How can a helix hold on to a surface where greasy and charged side chains lie side by side? The site on this target, an EthD domain-containing protein from Pleosporineae, mixes leucines and valines with amides, acids and arginines. A partner has to cover the hydrocarbon without leaving polar groups buried and unpaired.

Target sequence: MPISILAFYTRDPDLTPEEFQTYMDDTHMPLIKEVFGPQAPVSCTLRYPVRVKSGAGDRLGAPTSTQKRADPDAPVVLVGEPSDLEWDAMSELTFRDELHVQQCLSILNSPDGQRLRDDEERFTVPEKLRVVLMGNMGTTMQA

Starting binder, an 84-residue minibinder: RSREERRRSYRDKYQLIEFRVQAYFFQKRLEEREDSDDDDDDDVLEELVAEFSAYLQRFRDSLDPDSFRSAERTFEDFLASVRR

Structure prediction before any mutation:
Amino acid sequence: MPISILAFYTRDPDLTPEEFQTYMDDTHMPLIKEVFGPQAPVSCTLRYPVRVKSGAGDRLGAPTSTQKRADPDAPVVLVGEPSDLEWDAMSELTFRDELHVQQCLSILNSPDGQRLRDDEERFTVPEKLRVVLMGNMGTTMQA
Amino acid sequence: RSREERRRSYRDKYQLIEFRVQAYFFQKRLEEREDSDDDDDDDVLEELVAEFSAYLQRFRDSLDPDSFRSAERTFEDFLASVRR
């Protein structure tokens, strides 16, 4: 039975969202593929929140805001506040079965996996990493 | 915080992820046995408990004491489920 795990990463505050995404896509993801080799997850998808470079008035529908110091890097949050979103990238990792998950976690905790942990420190805030084991997919409405 | 302390803390986080994922798999195996009519359930459950206990001990030296105590409580909750 396939297993899905979500990982939520927070960018290093010294990086812009663009720099963070570029590093993740161009440096970190290839390293993951190299370290896991044949045991790489069946799939790994990355999603990044939308951000508006202007920054001014990023609160959708906010009338007459005096927020002249609006963060140009704030995510577009449709319900809630931008500060409610404490992460900058979400990854969904899919594995063949329990054994595949354990093989990958064993690699992560091996000396070879130290390369990945060290690289994460270069562009993320490790203390804010969140990893969630997902349940089985439910029945979905057909669109 | 020193760089060495941060690396150690980060390593412990990944160790706990590995432990917690495996603890979930042990719990699933227990739930699958509760649906079985197999006559040797007690022997299988004893082996399952021993397996989980041995797995927990792999982390004794790699986790800080507070993190290891958290793992111990997870195992104790599993034991309570078995004895129910």

All structures and outcomes here are computer predictions of binding, not measurements. Each design introduces mutations into the running best, initially the starting binder, and is compared with it. Mutated positions always belong to the binder, which faces the target with its first helix.

Problem. Are Q22K and F25I together bad news for predicted binding?

Solution. No, neither good nor bad, so the starting binder remains the running best. Q22 hydrogen-bonds to target Q102, whereas K22 only rests against it. F25 spans target I3, E98, V101 and Q102, while the smaller isoleucine reaches just E98. Elsewhere, binder I17 gains target L105 and binder K13 loses target L129. The contacts do not explain why the thinner interface costs so little.

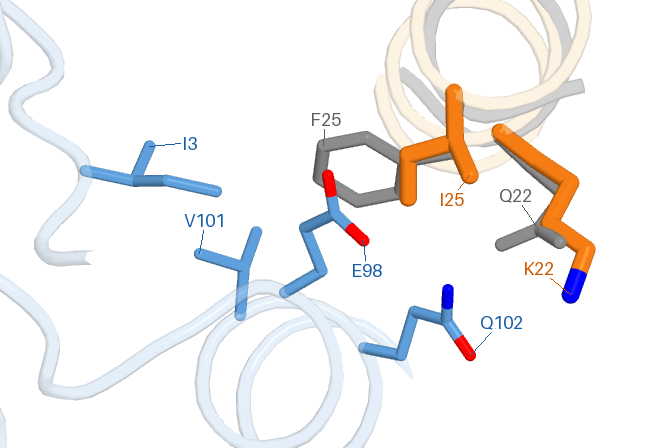
F25I and Q22K beside target I3, E98, V101 and Q102, with old side chains gray, new ones orange and target residues blue. Throughout, dashed lines are the polar contacts of just the one model drawn; only those that persist from model to model count as bonds in the text.

Problem. How do K13R, Q15L, Q22K and Y24V alter the predicted interaction?

Solution. They leave it essentially unaltered and are not kept. R13 retains the lysine's hydrogen bond to the backbone of target E127 but loses P126 and L129. L15 settles against target N109, which glutamine only grazes, and V24 still meets target L133. Position 22 gives up its hydrogen bond to target Q102, while binder Y55 forms one. Gains and losses may cancel.

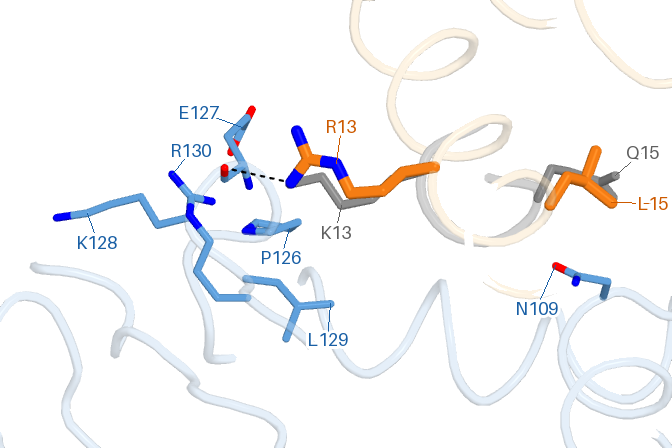
K13R and Q15L near target N109, P126, E127 and R130.

Problem. Is the effect of E18I on predicted affinity positive, negative or null?

Solution. Negative. E18 lays its carbon stem on target L105 and hydrogen-bonds to target N109. Isoleucine offers hydrocarbon but no polar tip, which probably accounts for the loss. The mutant has no reliable modelled placement, so this is an inference from the old contacts.

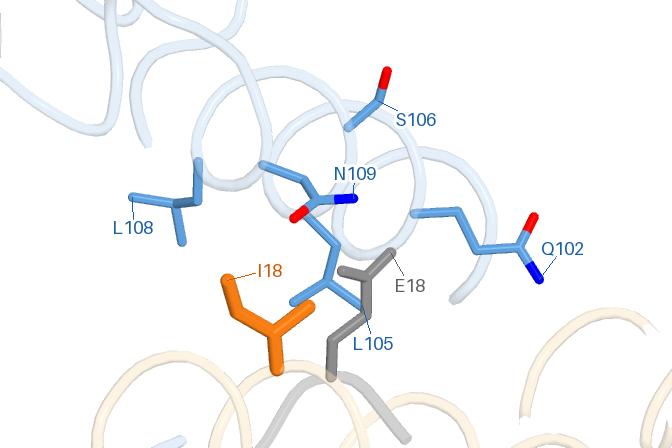
E18I with target L105 and N109.

Problem. How would you rate F25T for predicted affinity: positive, negative or null?

Solution. Negative, most likely. The phenyl ring covers a patch that includes target I3 and V101. Threonine's position is unresolved, but it is probably too small and polar to stand in, even though isoleucine is tolerated here alongside Q22K.

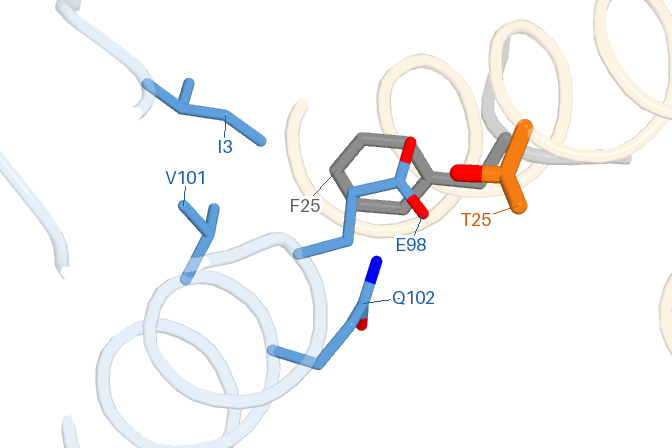
F25T beside target I3, E98, V101 and Q102.

Problem. Is the Y55E variant predicted to bind less well than the running best?

Solution. No, about as well, and it is not adopted. Position 55 lies on the binder's second helix, where neither side chain touches the target consistently. That is presumably why exchanging a ring for an acid matters little.

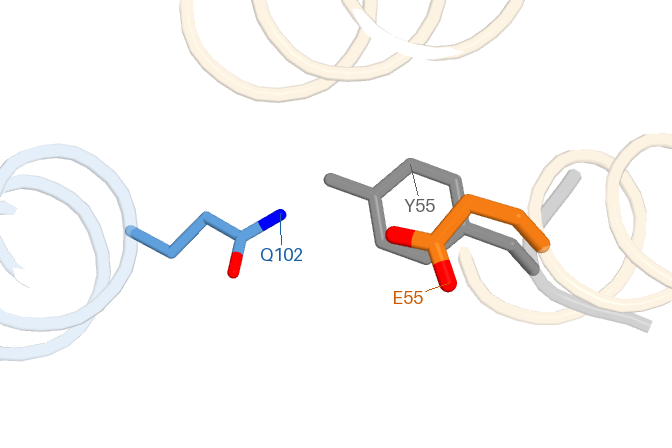
Y55E with target Q102.

Problem. Would E18R be a step backward for this binder?

Solution. Yes, predicted binding worsens, and no dependable complex emerges. Arginine is polar, but it is longer than glutamate, opposite in charge, and donates hydrogen bonds where glutamate accepts them. Taken with E18I, this suggests that target L105 and N109 suit glutamate's particular combination of stem and tip.

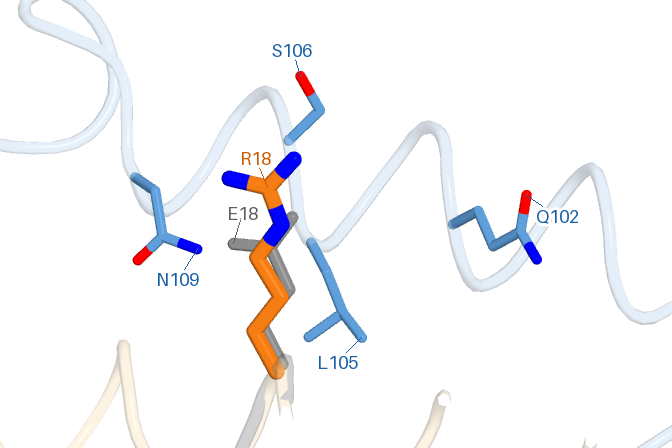
E18R near target Q102, L105, S106 and N109.

Problem. Are R6M and F25M bad news for predicted binding?

Solution. Yes, they are bad news. R6 only brushes target E121 and E127, but methionine removes a positive charge near those acids. F25M trades a flat ring for a flexible chain over the target's I3 and V101. With the docking uncertain, either mutation could be responsible.

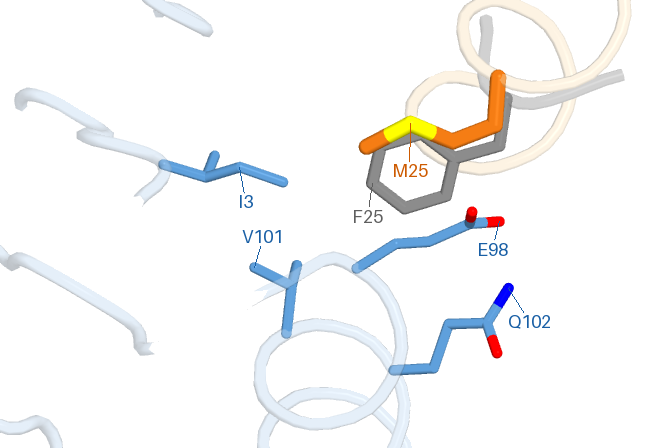
F25M beside target I3, E98, V101 and Q102.

Problem. How do Y10W, Q15T, I17W and F25Y change the predicted interaction?

Solution. It is diminished. Y10 nestles among target R117, E120, E121, P126 and L129, hydrogen-bonding to E120, and I17 touches target V131. Tryptophans may crowd both places. Threonine at the marginal position 15 is less suited to a helix, and Y25 adds a hydroxyl near hydrocarbon. No clear arrangement is predicted to single out a cause.

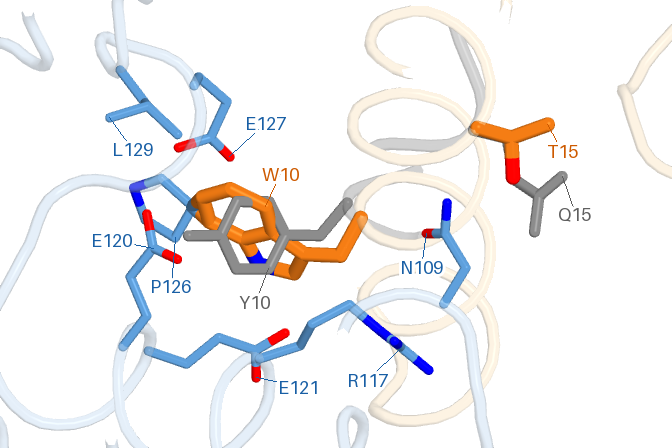
Y10W and Q15T near target N109, R117, E120, E121 and P126.

Problem. Is the predicted effect of Y10E with E18L positive, negative or null?

Solution. Strongly negative. Y10E replaces a ring with a negative charge close to target E120 and E121, and E18L removes the group that bonds to target N109. The binder finds no settled position, and repulsion plausibly compounds the missing hydrogen bonds.

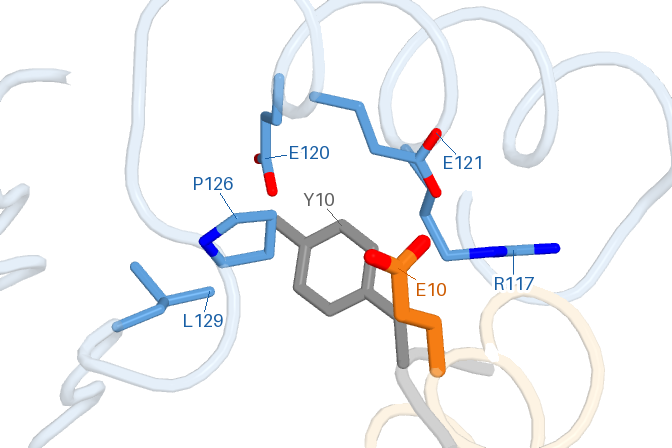
Y10E among target R117, E120, E121, P126 and L129.

Problem. Does K13E rate as positive, negative or null for predicted affinity?

Solution. Negative, most likely. K13 sits near the like charge of target R130, so an acid might seem attractive. However, the lysine also touches target L129 and hydrogen-bonds to the backbone of target P126 and E127. Glutamate cannot donate to backbone carbonyls and may be repelled by E127, though its own contacts cannot be trusted.

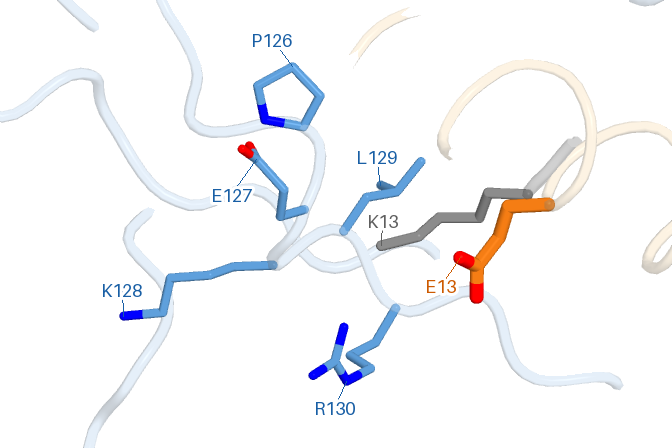
K13E beside target P126, E127, L129 and R130.

Problem. Is a variant carrying Y10K, K13Q, Y14W and E18R predicted to bind less well than the running best?

Solution. Yes, less well, and without a well-defined complex. Y14 lies against target L108, R117 and L129, hydrogen-bonds to E120, and makes a backbone hydrogen bond with N109. Tryptophan lacks its hydroxyl, while the mutations at 10 and 13 remove a ring and a charge. E18R is unfavorable even alone, so the others cannot be judged separately.

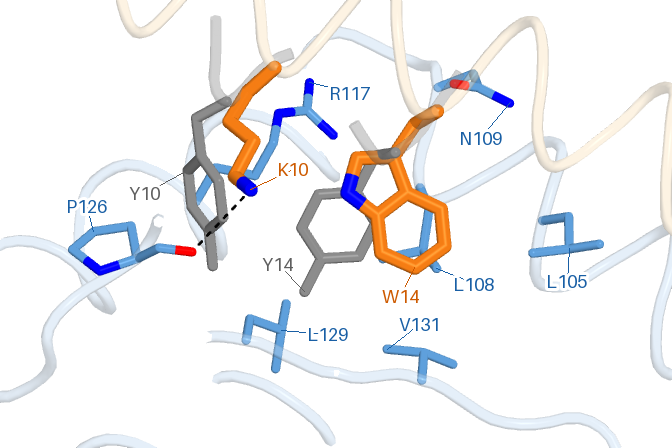
Y14W and Y10K near target L108, N109, R117, P126 and L129.

Problem. Would R7K, Y10S, V21I and F25R together be a step backward?

Solution. Yes, modelled binding worsens. R7 forms a salt bridge with target D118, and V21 touches target L105, so their replacements are chemically mild. Serine removes most of the side chain at 10, and arginine brings charge to the partly greasy patch under 25. These two are likelier causes, but the structure is too uncertain to tell.

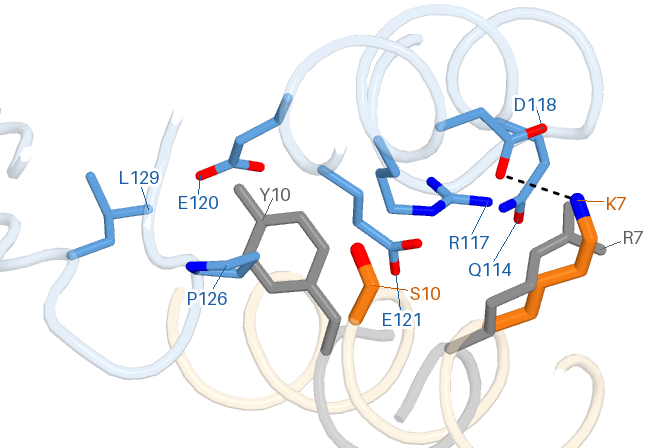
Y10S and R7K near target R117, D118, E120 and E121.

Problem. Are R1T, K13L, Y24W and F25T bad news for the binder's predicted hold?

Solution. Yes, bad news, with no convincing placement. R1, on the terminal loop, hardly reaches target E127. Leucine at 13 cannot hydrogen-bond to the target backbone, and tryptophan adds bulk where Y24 meets target L133. F25T, already unfavorable alone, may be explanation enough.

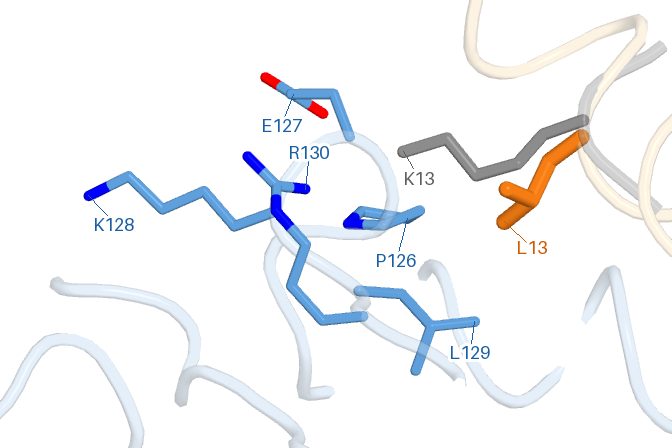
K13L beside target P126, E127, L129 and R130.

Problem. What do R7Y, Y14D, Q15S and Q22Y do to the predicted interaction?

Solution. It is greatly diminished. R7Y removes the charge that pairs with target D118, and Y14D puts a short acid near target L108, L129 and E120. Q15S shrinks a marginal contact, and Q22Y replaces the amide bonded to target Q102. Losing the central ring at 14 is a plausible main cause, but it is not tested alone and no reliable structure is obtained.

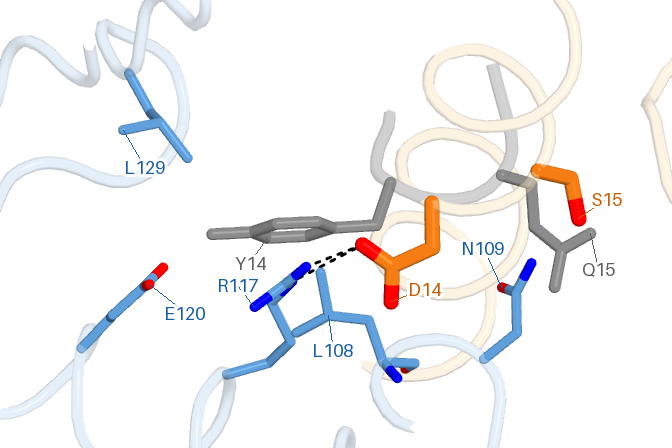
Y14D and Q15S near target L108, N109, R117, E120 and L129.

Problem. Is the effect of Q22K alone on predicted affinity positive, negative or null?

Solution. Positive, and this design becomes the running best. The glutamine's hydrogen bond to target Q102 gives way to a lysine that lies along Q102 and forms a salt bridge with target E98. That charge pair probably supplies the gain. It is absent from both earlier designs containing K22, whose other mutations may have masked the benefit.

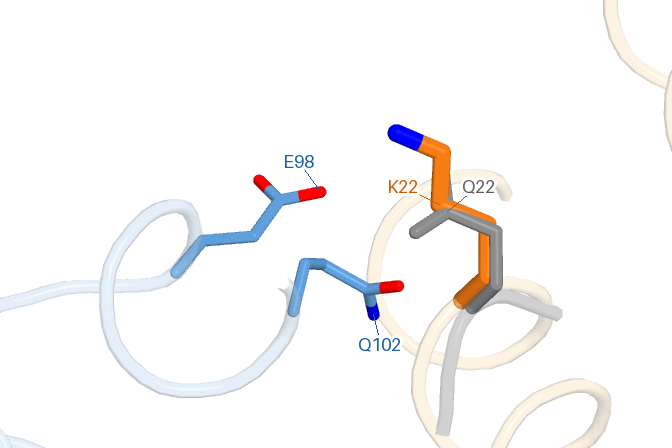
Q22K with target E98 and Q102.

Problem. How do K13R, Q15L, I17L and K28R rate for predicted affinity: positive, negative or null?

Solution. Positive, most likely, and all four join K22 in the running best. L17 touches both target L105 and V131, where isoleucine reaches only V131. R13 keeps the backbone hydrogen bond to target P126 and now leans on E127 instead of bonding to it. Position 15 stays against target N109, position 28 stays clear of the target, and binder Y10 loses target L129. Better hydrophobic coverage by L17 is a reasonable guess, but no mutation is isolated.

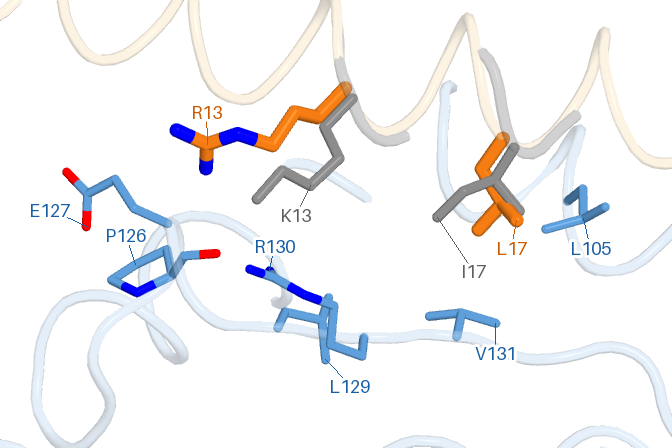
K13R and I17L near target L105, P126, E127 and V131.

Problem. Is the variant with R7Q, E18D, K22R and F25Y predicted to bind less well than the running best?

Solution. Yes, less well, so it is set aside. Q7 loses the salt bridge to target D118. The shorter D18 still touches target L105 but no longer bonds to N109. R22 hydrogen-bonds to target Q102 and gives up the bridge to E98. Y25 meets target I3 and E98 just as phenylalanine now does, so the lost polar pairings are the likelier explanation.

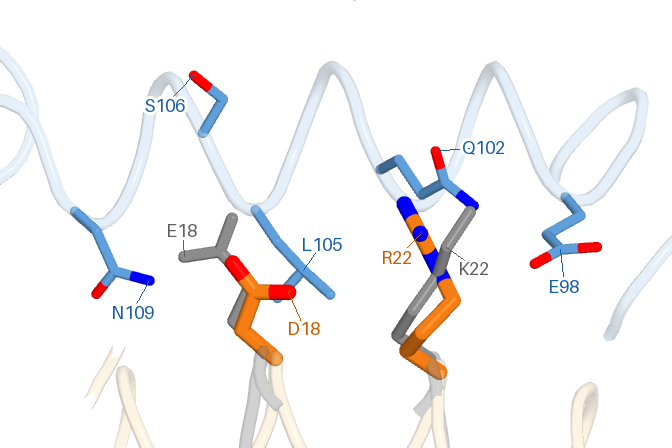
E18D and K22R near target E98, Q102, L105 and N109.

Problem. Would Y10I with S70E be a step backward?

Solution. No, it is a large predicted step forward and the new running best. By now Y10 rests only on target E121 and P126, and isoleucine keeps both. Binder R6 gains a salt bridge with target E121, while binder R13 loses its hydrogen bond to target P126. Position 70, on the third helix, has no lasting target contact before or after. The compact isoleucine may leave room for R6, but the contacts hardly explain so large a gain, and S70E may contribute.

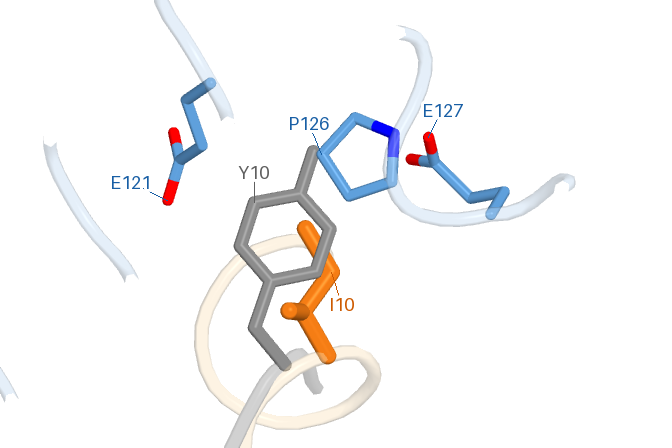
Y10I with target E121, P126 and E127.

Problem. Are R1P and D42G bad news for predicted binding?

Solution. No, neither good nor bad, and the running best stands. Position 1, on the terminal loop, and position 42, on the second helix, do not engage the target steadily in either version. That probably explains the indifference.

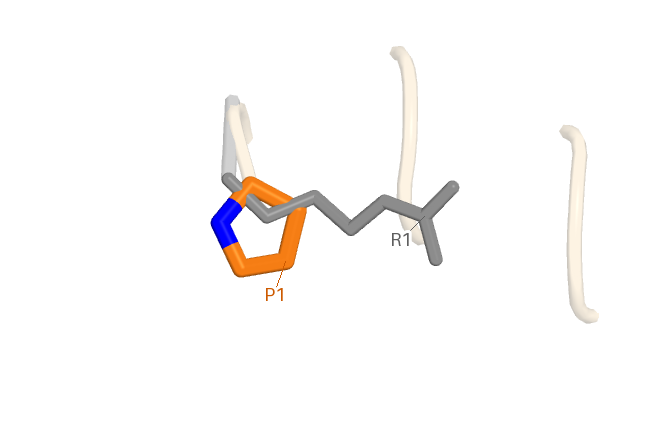
R1P, with no target residue close enough to be drawn.

The best design overall carries Y10I, K13R, Q15L, I17L, Q22K, K28R and S70E. It is predicted to bind far better than the starting binder, with a confidently modelled interface.

Final sequence: RSREERRRSIRDRYLLLEFRVKAYFFQRRLEEREDSDDDDDDDVLEELVAEFSAYLQRFRDSLDPDSFREAERTFEDFLASVRR

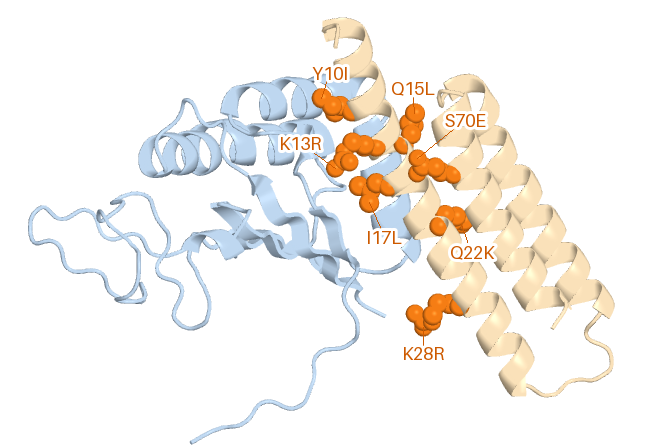
The final complex, with the target pale blue, the binder pale orange and side chains that differ from the start as orange spheres.

For this target, the predictions favor a helix with a hydrophobic middle and positive charges toward both ends. In the middle, binder L17 and V21 cover target L105, with L17 also reaching V131, and binder Y14 lies against target L108, R117 and L129 while hydrogen-bonding to E120. Position 18 does best as glutamate, which spans target L105 and N109, and binder L15 also rests on N109. Further along, binder Y24 meets target L133, and a phenyl ring at 25 covers target I3 and E98.

At one end, binder R6 pairs with target E121 and E127, and binder R7 with target D118. At the other, binder K22 pairs with target E98. Position 13 suits a long, positive hydrogen-bond donor for the target backbone around E127, despite nearby target R130. Position 10 needs no aromatic ring in the final setting, where isoleucine fits against target E121 and P126.

The predictions argue against an acid at 13, isoleucine or arginine at 18, and threonine at 25. Less certainly, because these mutations come only in combinations, they also discourage acids at 10 or 14, tryptophans in the middle of the interface, a shorter acid at 18, and removing the charge at 7.